# Minibinder mutations against a bacterial mannosyltransferase

The target is bacterial GDP-mannose-dependent alpha-(1-6)-phosphatidylinositol monomannoside mannosyltransferase.

Target sequence: MEEKEDFYLTASRMVPYKKIDLIVEAFSQLPDKRLIVIGDGPDMGKIRKKATKNIELLGYQPFPVLKEYMQRARAFVFAAEEDFGIIPVEAQACGTPVIAYGKGGSLETVLASETGTFFYQQTAAAIVAAVHDFERKQVSFDPLKIRKHAEKFSSQRFESEIKQYVEEKLGDFITTPADCFA

Starting binder: SFEEQLERYIRKLVEIGREEFHLDEEEAREVERRLKRIAEKYIGSPELGPEAKEELLEAYVKYIMEILRR

Co-folded model of the target and the binder:
Amino acid sequence: MEEKEDFYLTASRMVPYKKIDLIVEAFSQLPDKRLIVIGDGPDMGKIRKKATKNIELLGYQPFPVLKEYMQRARAFVFAAEEDFGIIPVEAQACGTPVIAYGKGGSLETVLASETGTFFYQQTAAAIVAAVHDFERKQVSFDPLKIRKHAEKFSSQRFESEIKQYVEEKLGDFITTPADCFA
Amino acid sequence: SFEEQLERYIRKLVEIGREEFHLDEEEAREVERRLKRIAEKYIGSPELGPEAKEELLEAYVKYIMEILRR
């Protein structure tokens, strides 16, 4: 279905916990590998200073443009620890394997050696090793199978999980007189 | 009062957003603004009722989804 091109992609808000700076640092050590970075945020200045010639910073892009890049990318790189892992699922819905930090939501949504691969430390060195591991694996990443796997994770499923999580946190607030009505 | 209950509820949701979902100041102000706009249809109520709380929570969750997709 989608033809994969020879570039890696990452995309998110450029806030510290997303660790875009680590991804850029890792690819500065991989000059023969092209990285495209989509997004903007407080870390943009730091990221721009670390970017080397193989790294293209596109800034904010609307969703149709982001989706085209996800469809074309060789792999999507995700270094954040997040409980819900929505972006890795969106990349997999485009048939694109994910190189993900193996903690939090990515452990539920990415299947090792089938839809992606993991690294287990939030460091540039771990990302470099994961990129090499991804490339050494047999070309077993099938876009159709990856897309089928992603169909298991709907927006409604994530909305329900987030709502439940927030409701649990609101329950911790219930000690005020205004909440005694329950 | 309705206003006092609304302010406490919104403040708690914003706090959760900062602590659990990493909202920055602009994002926290945006969620507060959205929730206050939704609350306008309930002005005049004697208290912040379960229907208003549910609508506010649903709007809040949709915003958190937007943030997590970025």

All structures and binding effects described here were computed rather than measured.

## Helices 1 and 3

Round 1 introduced Y9M and E20K in binder helix 1, a predicted improvement on the starting design. M9 only grazed target L170, where the tyrosine had rested. K20 stayed beside target Y165 but gave up the hydrogen bond to it, and traded a salt bridge with K169 for one with D83. Lysine plausibly suited that acidic loop, and both mutations entered the parent sequence.

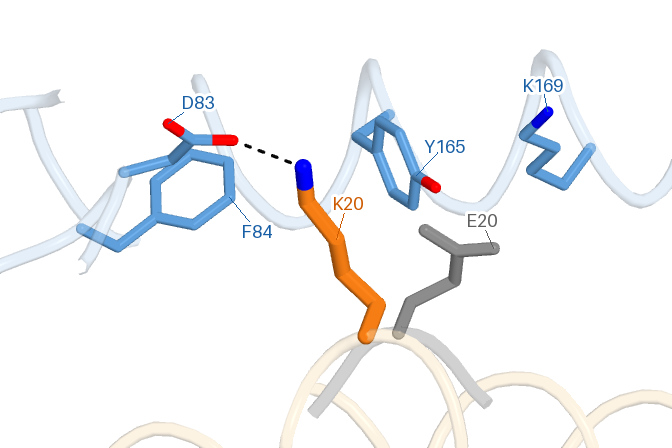
E20K near target D83, Y165 and K169, with the old side chain gray, the new one orange and target residues blue. These views use one predicted model apiece and draw its polar contacts as dashes; only those that persist from model to model count as bonds in the text.

In round 2, the M65S and R69V variant looked like a weaker predicted binder than the parent sequence. In helix 3, M65 had reached target I86, S155, F158, E159 and I162, a patch that the short serine hardly touched. V69 kept target I86 but lost the arginine's salt bridge to E90 and hydrogen bond to S155. Either loss could explain the drop.

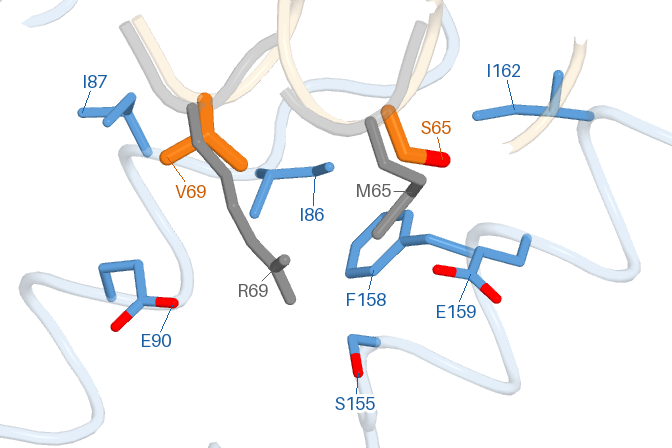
M65S and R69V near target I86, E90, S155 and I162.

Modelling placed round 3, K53M and E54W in helix 3, below the parent sequence. M53 gained contact with target I174, but W54 merely brushed K163, the glutamate's salt-bridge partner. That ion pair may have mattered more than the added hydrophobic contact.

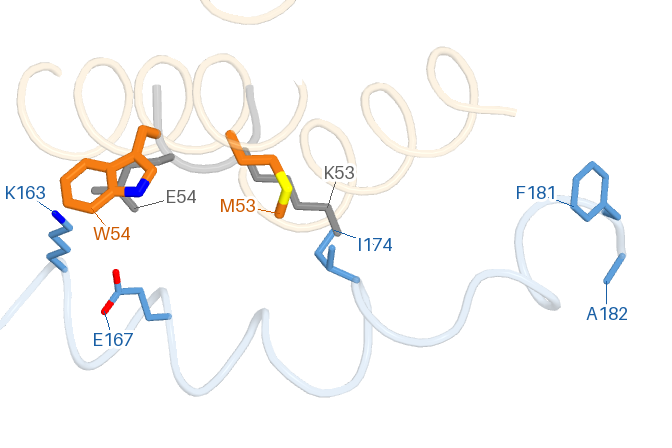
K53M and E54W near target K163, E167 and I174.

Round 4 tried F21W and L57K, a large predicted regression. F21 in helix 1 had lain against target F84, I162 and V166, and L57 in helix 3 against K163, V166 and E167. The variant could not be placed reliably, so crowding by tryptophan and a poorly tolerated lysine charge remained guesses.

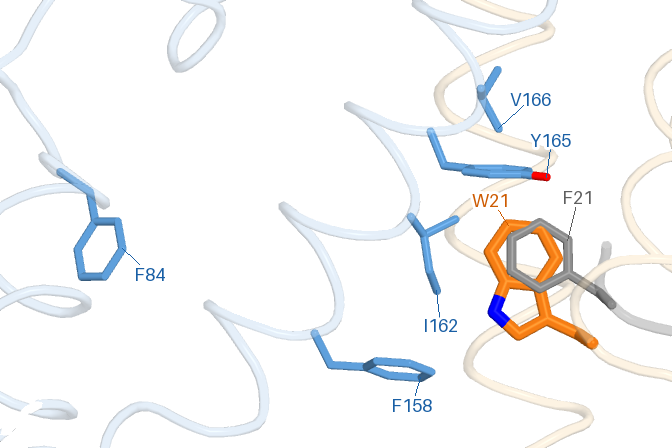
F21W near target F84, I162 and V166.

## Around target R13 and the helical face

The round 5 variant, F21L with R70Y, looked weaker than the parent sequence in the prediction. L21 kept only target F84, losing I162, V166 and a backbone hydrogen bond to R13. At the binder's C terminus, Y70 preserved its backbone bond to target R13 and gained target S12, I38, Y60, Q61 and L66. More contacts did not make a better design, perhaps because position 21 was underfilled.

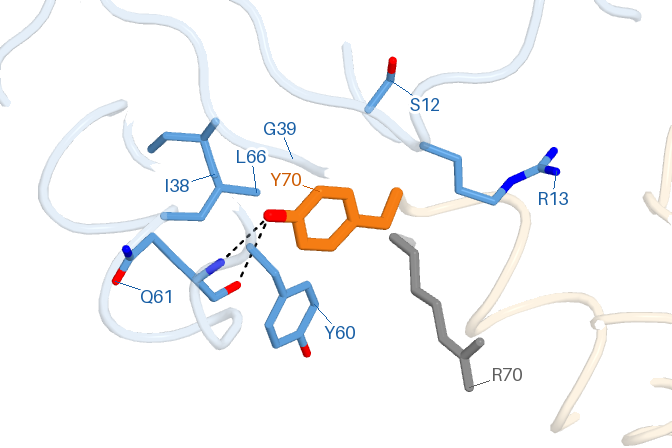
R70Y near target S12, R13, I38, Y60 and L66.

Modelling put round 6, E27N and E54M, far below the parent sequence. E27 in helix 2 had formed a salt bridge with target R13, and E54 one with K163. The neutral replacements lost both and the binder shifted, suggesting that these ion pairs helped position it.

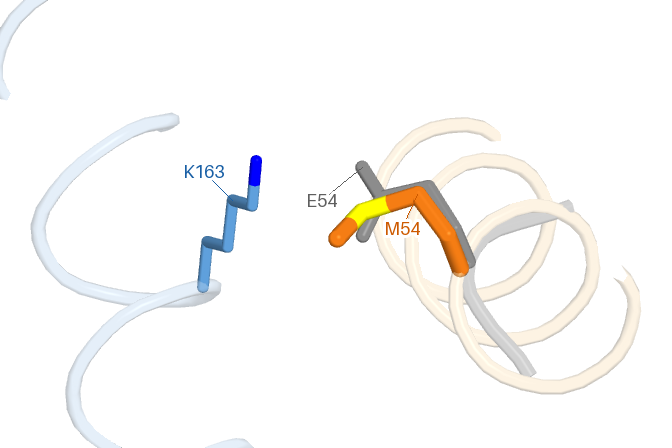
E54M near target K163, with the old binder laid onto the new pose.

Round 7 brought L13Y and L48Y, a predicted step back. Y13 in helix 1 kept target L170 and added V166, while loop position 48 made no lasting target contact before or after. The contacts did not explain the decline.

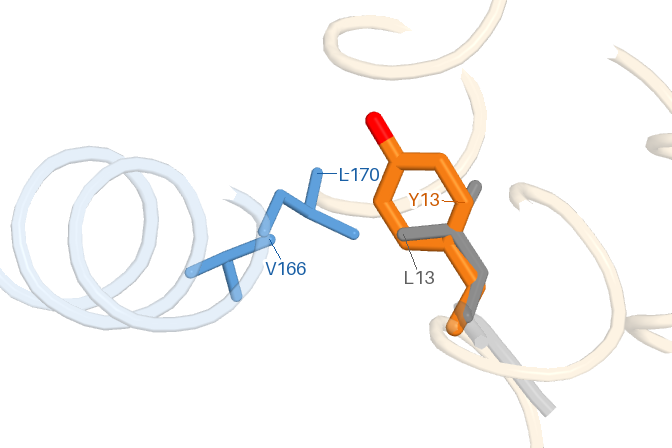
L13Y near target V166 and L170.

In round 8, the H22I and E27W variant was predicted to bind far worse than the parent sequence. H22, in the loop after helix 1, had touched target Y17 and made a backbone hydrogen bond to R13. No dependable pose emerged, though losing E27's charge pairing with target R13 was again a plausible contributor.

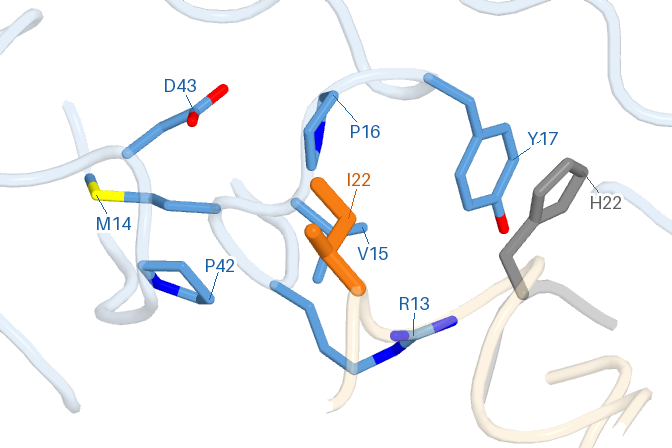
H22I near target R13 and Y17, with the variant laid onto the earlier pose.

## Target L170, E90 and I162

Modelling placed round 9, M9L and K12E in helix 1, about level with the parent sequence, which was retained. L9 settled against target L170 and F173, and position 12 touched L170 with either charge. It probably did so through the side chain's carbon stem, which lysine and glutamate both offer.

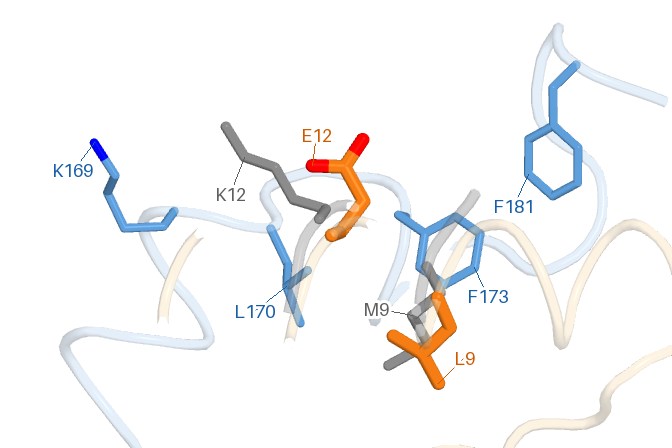
M9L and K12E near target K169, L170 and F173.

Round 10 tested K53W and R69Q, a predicted regression. W53 gained target L170. Q69 hydrogen-bonded to target E90, but lost the salt bridge along with the S155 and I86 contacts. As in round 2, a neutral residue seemed a poor substitute for arginine here.

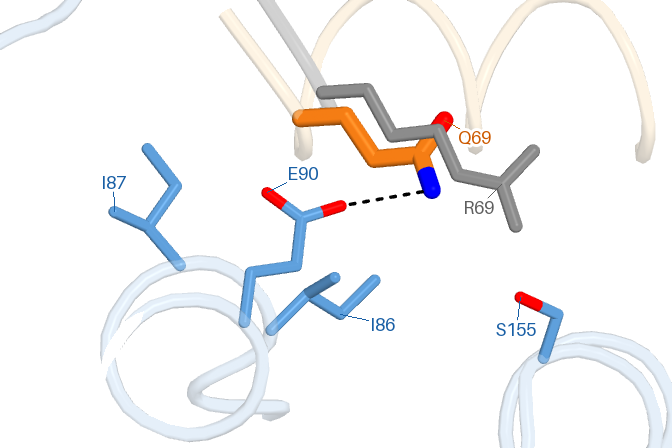
R69Q near target I86, E90 and S155.

The round 11 variant, K36R with I64M, looked like a better predicted binder than the parent sequence. Position 36 in helix 2 had no persistent target contact either way, and M64 in helix 3 touched target I162 more lightly than isoleucine had. Binder L68 regained target F84 while F21 lost V166. These contacts did not clearly explain the gain, but both mutations were carried forward.

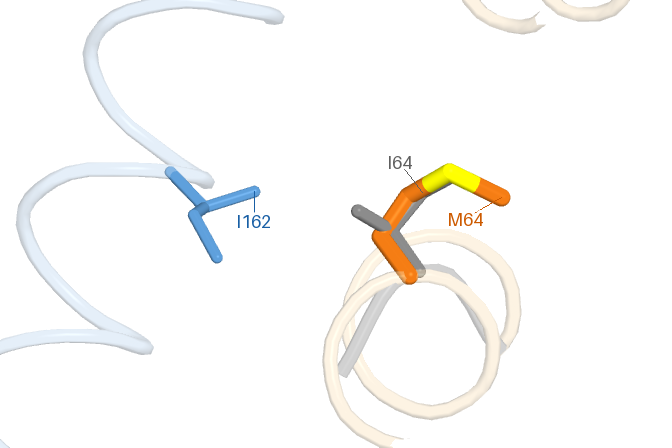
I64M beside target I162.

## Binder loops and the hydrophobic centre

Modelling put round 12, S1G and S45A, far below the new parent sequence. Neither the N-terminal serine nor the loop serine had held onto the target, yet the variant had no trustworthy pose. The contacts offered no explanation.

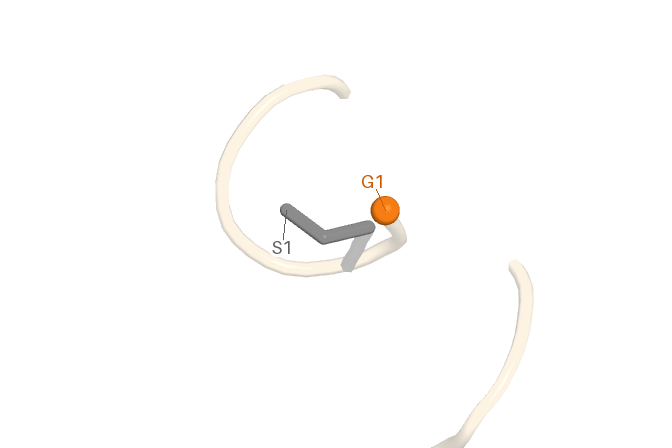
S1G, with the variant laid onto the earlier pose and no target residue close enough to draw.

Round 13 combined F21L and L57I, a predicted setback. L21 kept its backbone hydrogen bond to target R13 but lost F84 and I162. I57 retained target K163 and exchanged V166 and E167 for L170. Both were still hydrophobic, so size and branching probably mattered.

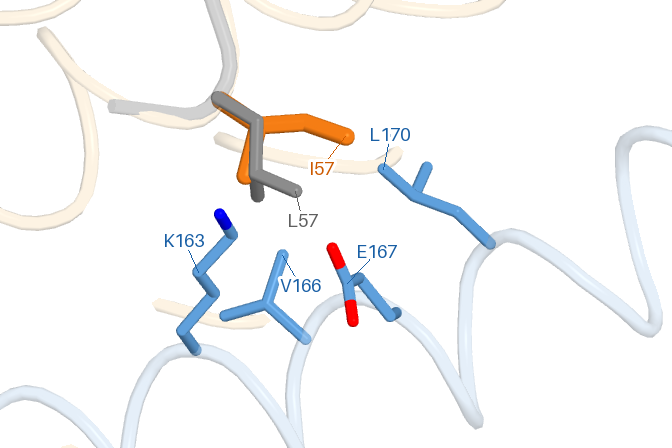
L57I near target K163, V166, E167 and L170.

In round 14, the L23D and I67M variant was predicted to be a far weaker binder than the parent sequence. Loop residue L23 had skimmed target R13, and I67 in helix 3 had leaned against it. Aspartate might seem a natural partner for arginine, but with no reliable pose, neither mutation's role could be read.

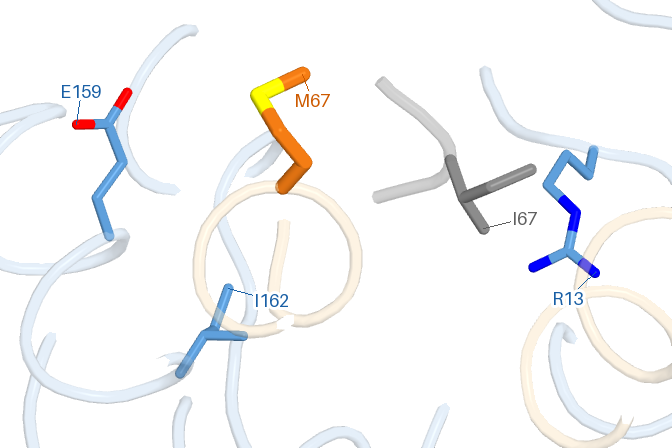
I67M near target R13, E159 and I162, with the variant laid onto the earlier pose.

## The two ends of the target's helical face

Modelling left round 15, M9Y and S45A, about level with the parent sequence, which stayed in place. Position 9 moved from target F173 to L170, and A45 remained off the interface. Position 9 thus seemed to accept various hydrophobic residues. The tolerance of S45A hinted that round 12 had suffered from S1G or from the combination.

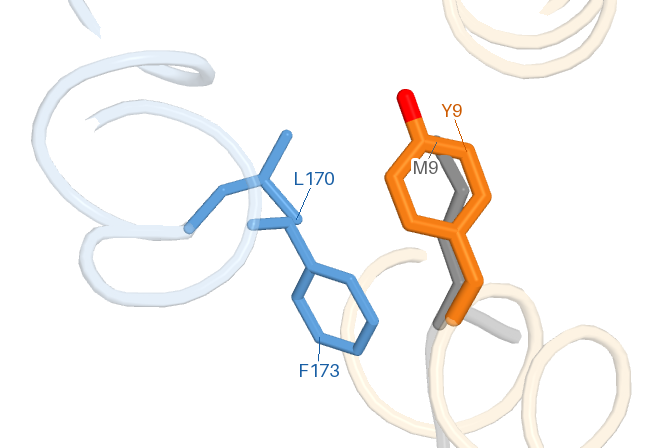
M9Y near target L170 and F173.

Round 16 tried K20E and M65K, a large predicted regression. E20 left target D83 and recovered its original bonds to Y165 and K169. K65 formed a salt bridge with target E159 and a hydrogen bond to S155, but lost I86 and F158, while binder R69 lost its own bond to S155. Polar bonds apparently did not replace methionine's hydrophobic fit, although the reversal at position 20 could also have contributed.

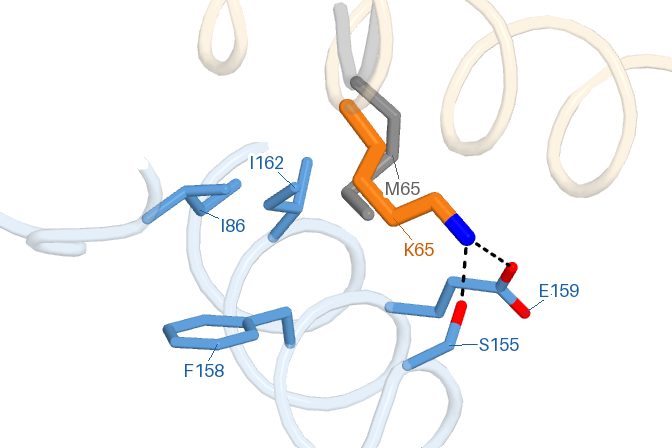
M65K near target I86, S155, F158 and E159.

In round 17, the M9L and L68F variant was predicted to bind far worse than the parent sequence. L9 touched target L170 and F173. F68 in helix 3 kept target F84, I86 and I162 and added E82, while binder R69 lost I86. Since M9L had been tolerated in round 9, the bulkier ring was the likelier cause.

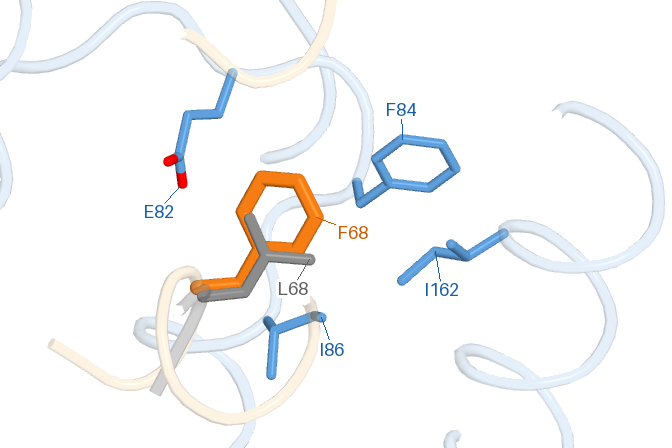
L68F near target E82, F84, I86 and I162.

## What the interface asks of a binder

The best design came from round 11 and carried Y9M, E20K, K36R and I64M. It had a confidently modelled interface and was predicted to bind far better than the start.

Final binder: SFEEQLERMIRKLVEIGREKFHLDEEEAREVERRLRRIAEKYIGSPELGPEAKEELLEAYVKYMMEILRR

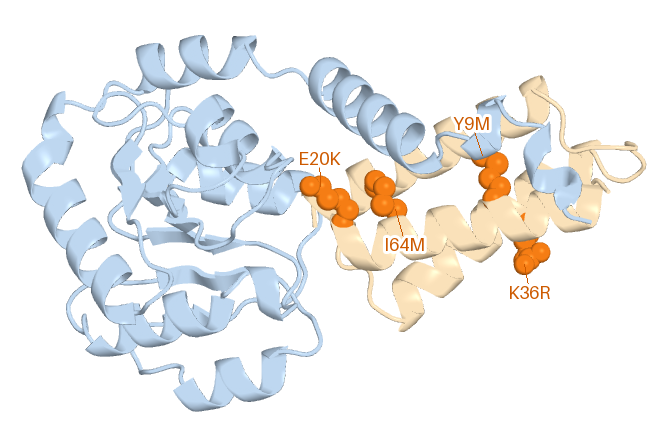
The final complex, with the target pale blue, the binder pale orange and side chains that differ from the start as orange spheres.

Mutations always came in pairs, so individual preferences are inferences. The predictions favor a closely fitted hydrophobic centre, with binder F21, M65 and L68 covering target F84, I86, F158 and I162, and binder L57 against V166. Around it, they favor acidic residues at binder 27 and 54 for target R13 and K163, arginine at 69 for E90, and probably lysine at 20 for D83. Binder positions 9 and 12, near target L170 and F173, appear more forgiving.

The predictions argue against neutralizing those salt bridges, putting polar residues at 57 or 65, changing the size of F21, or enlarging L68. Extra contacts at the edges did not make up for such changes, and even positions away from the target were not reliably safe to mutate.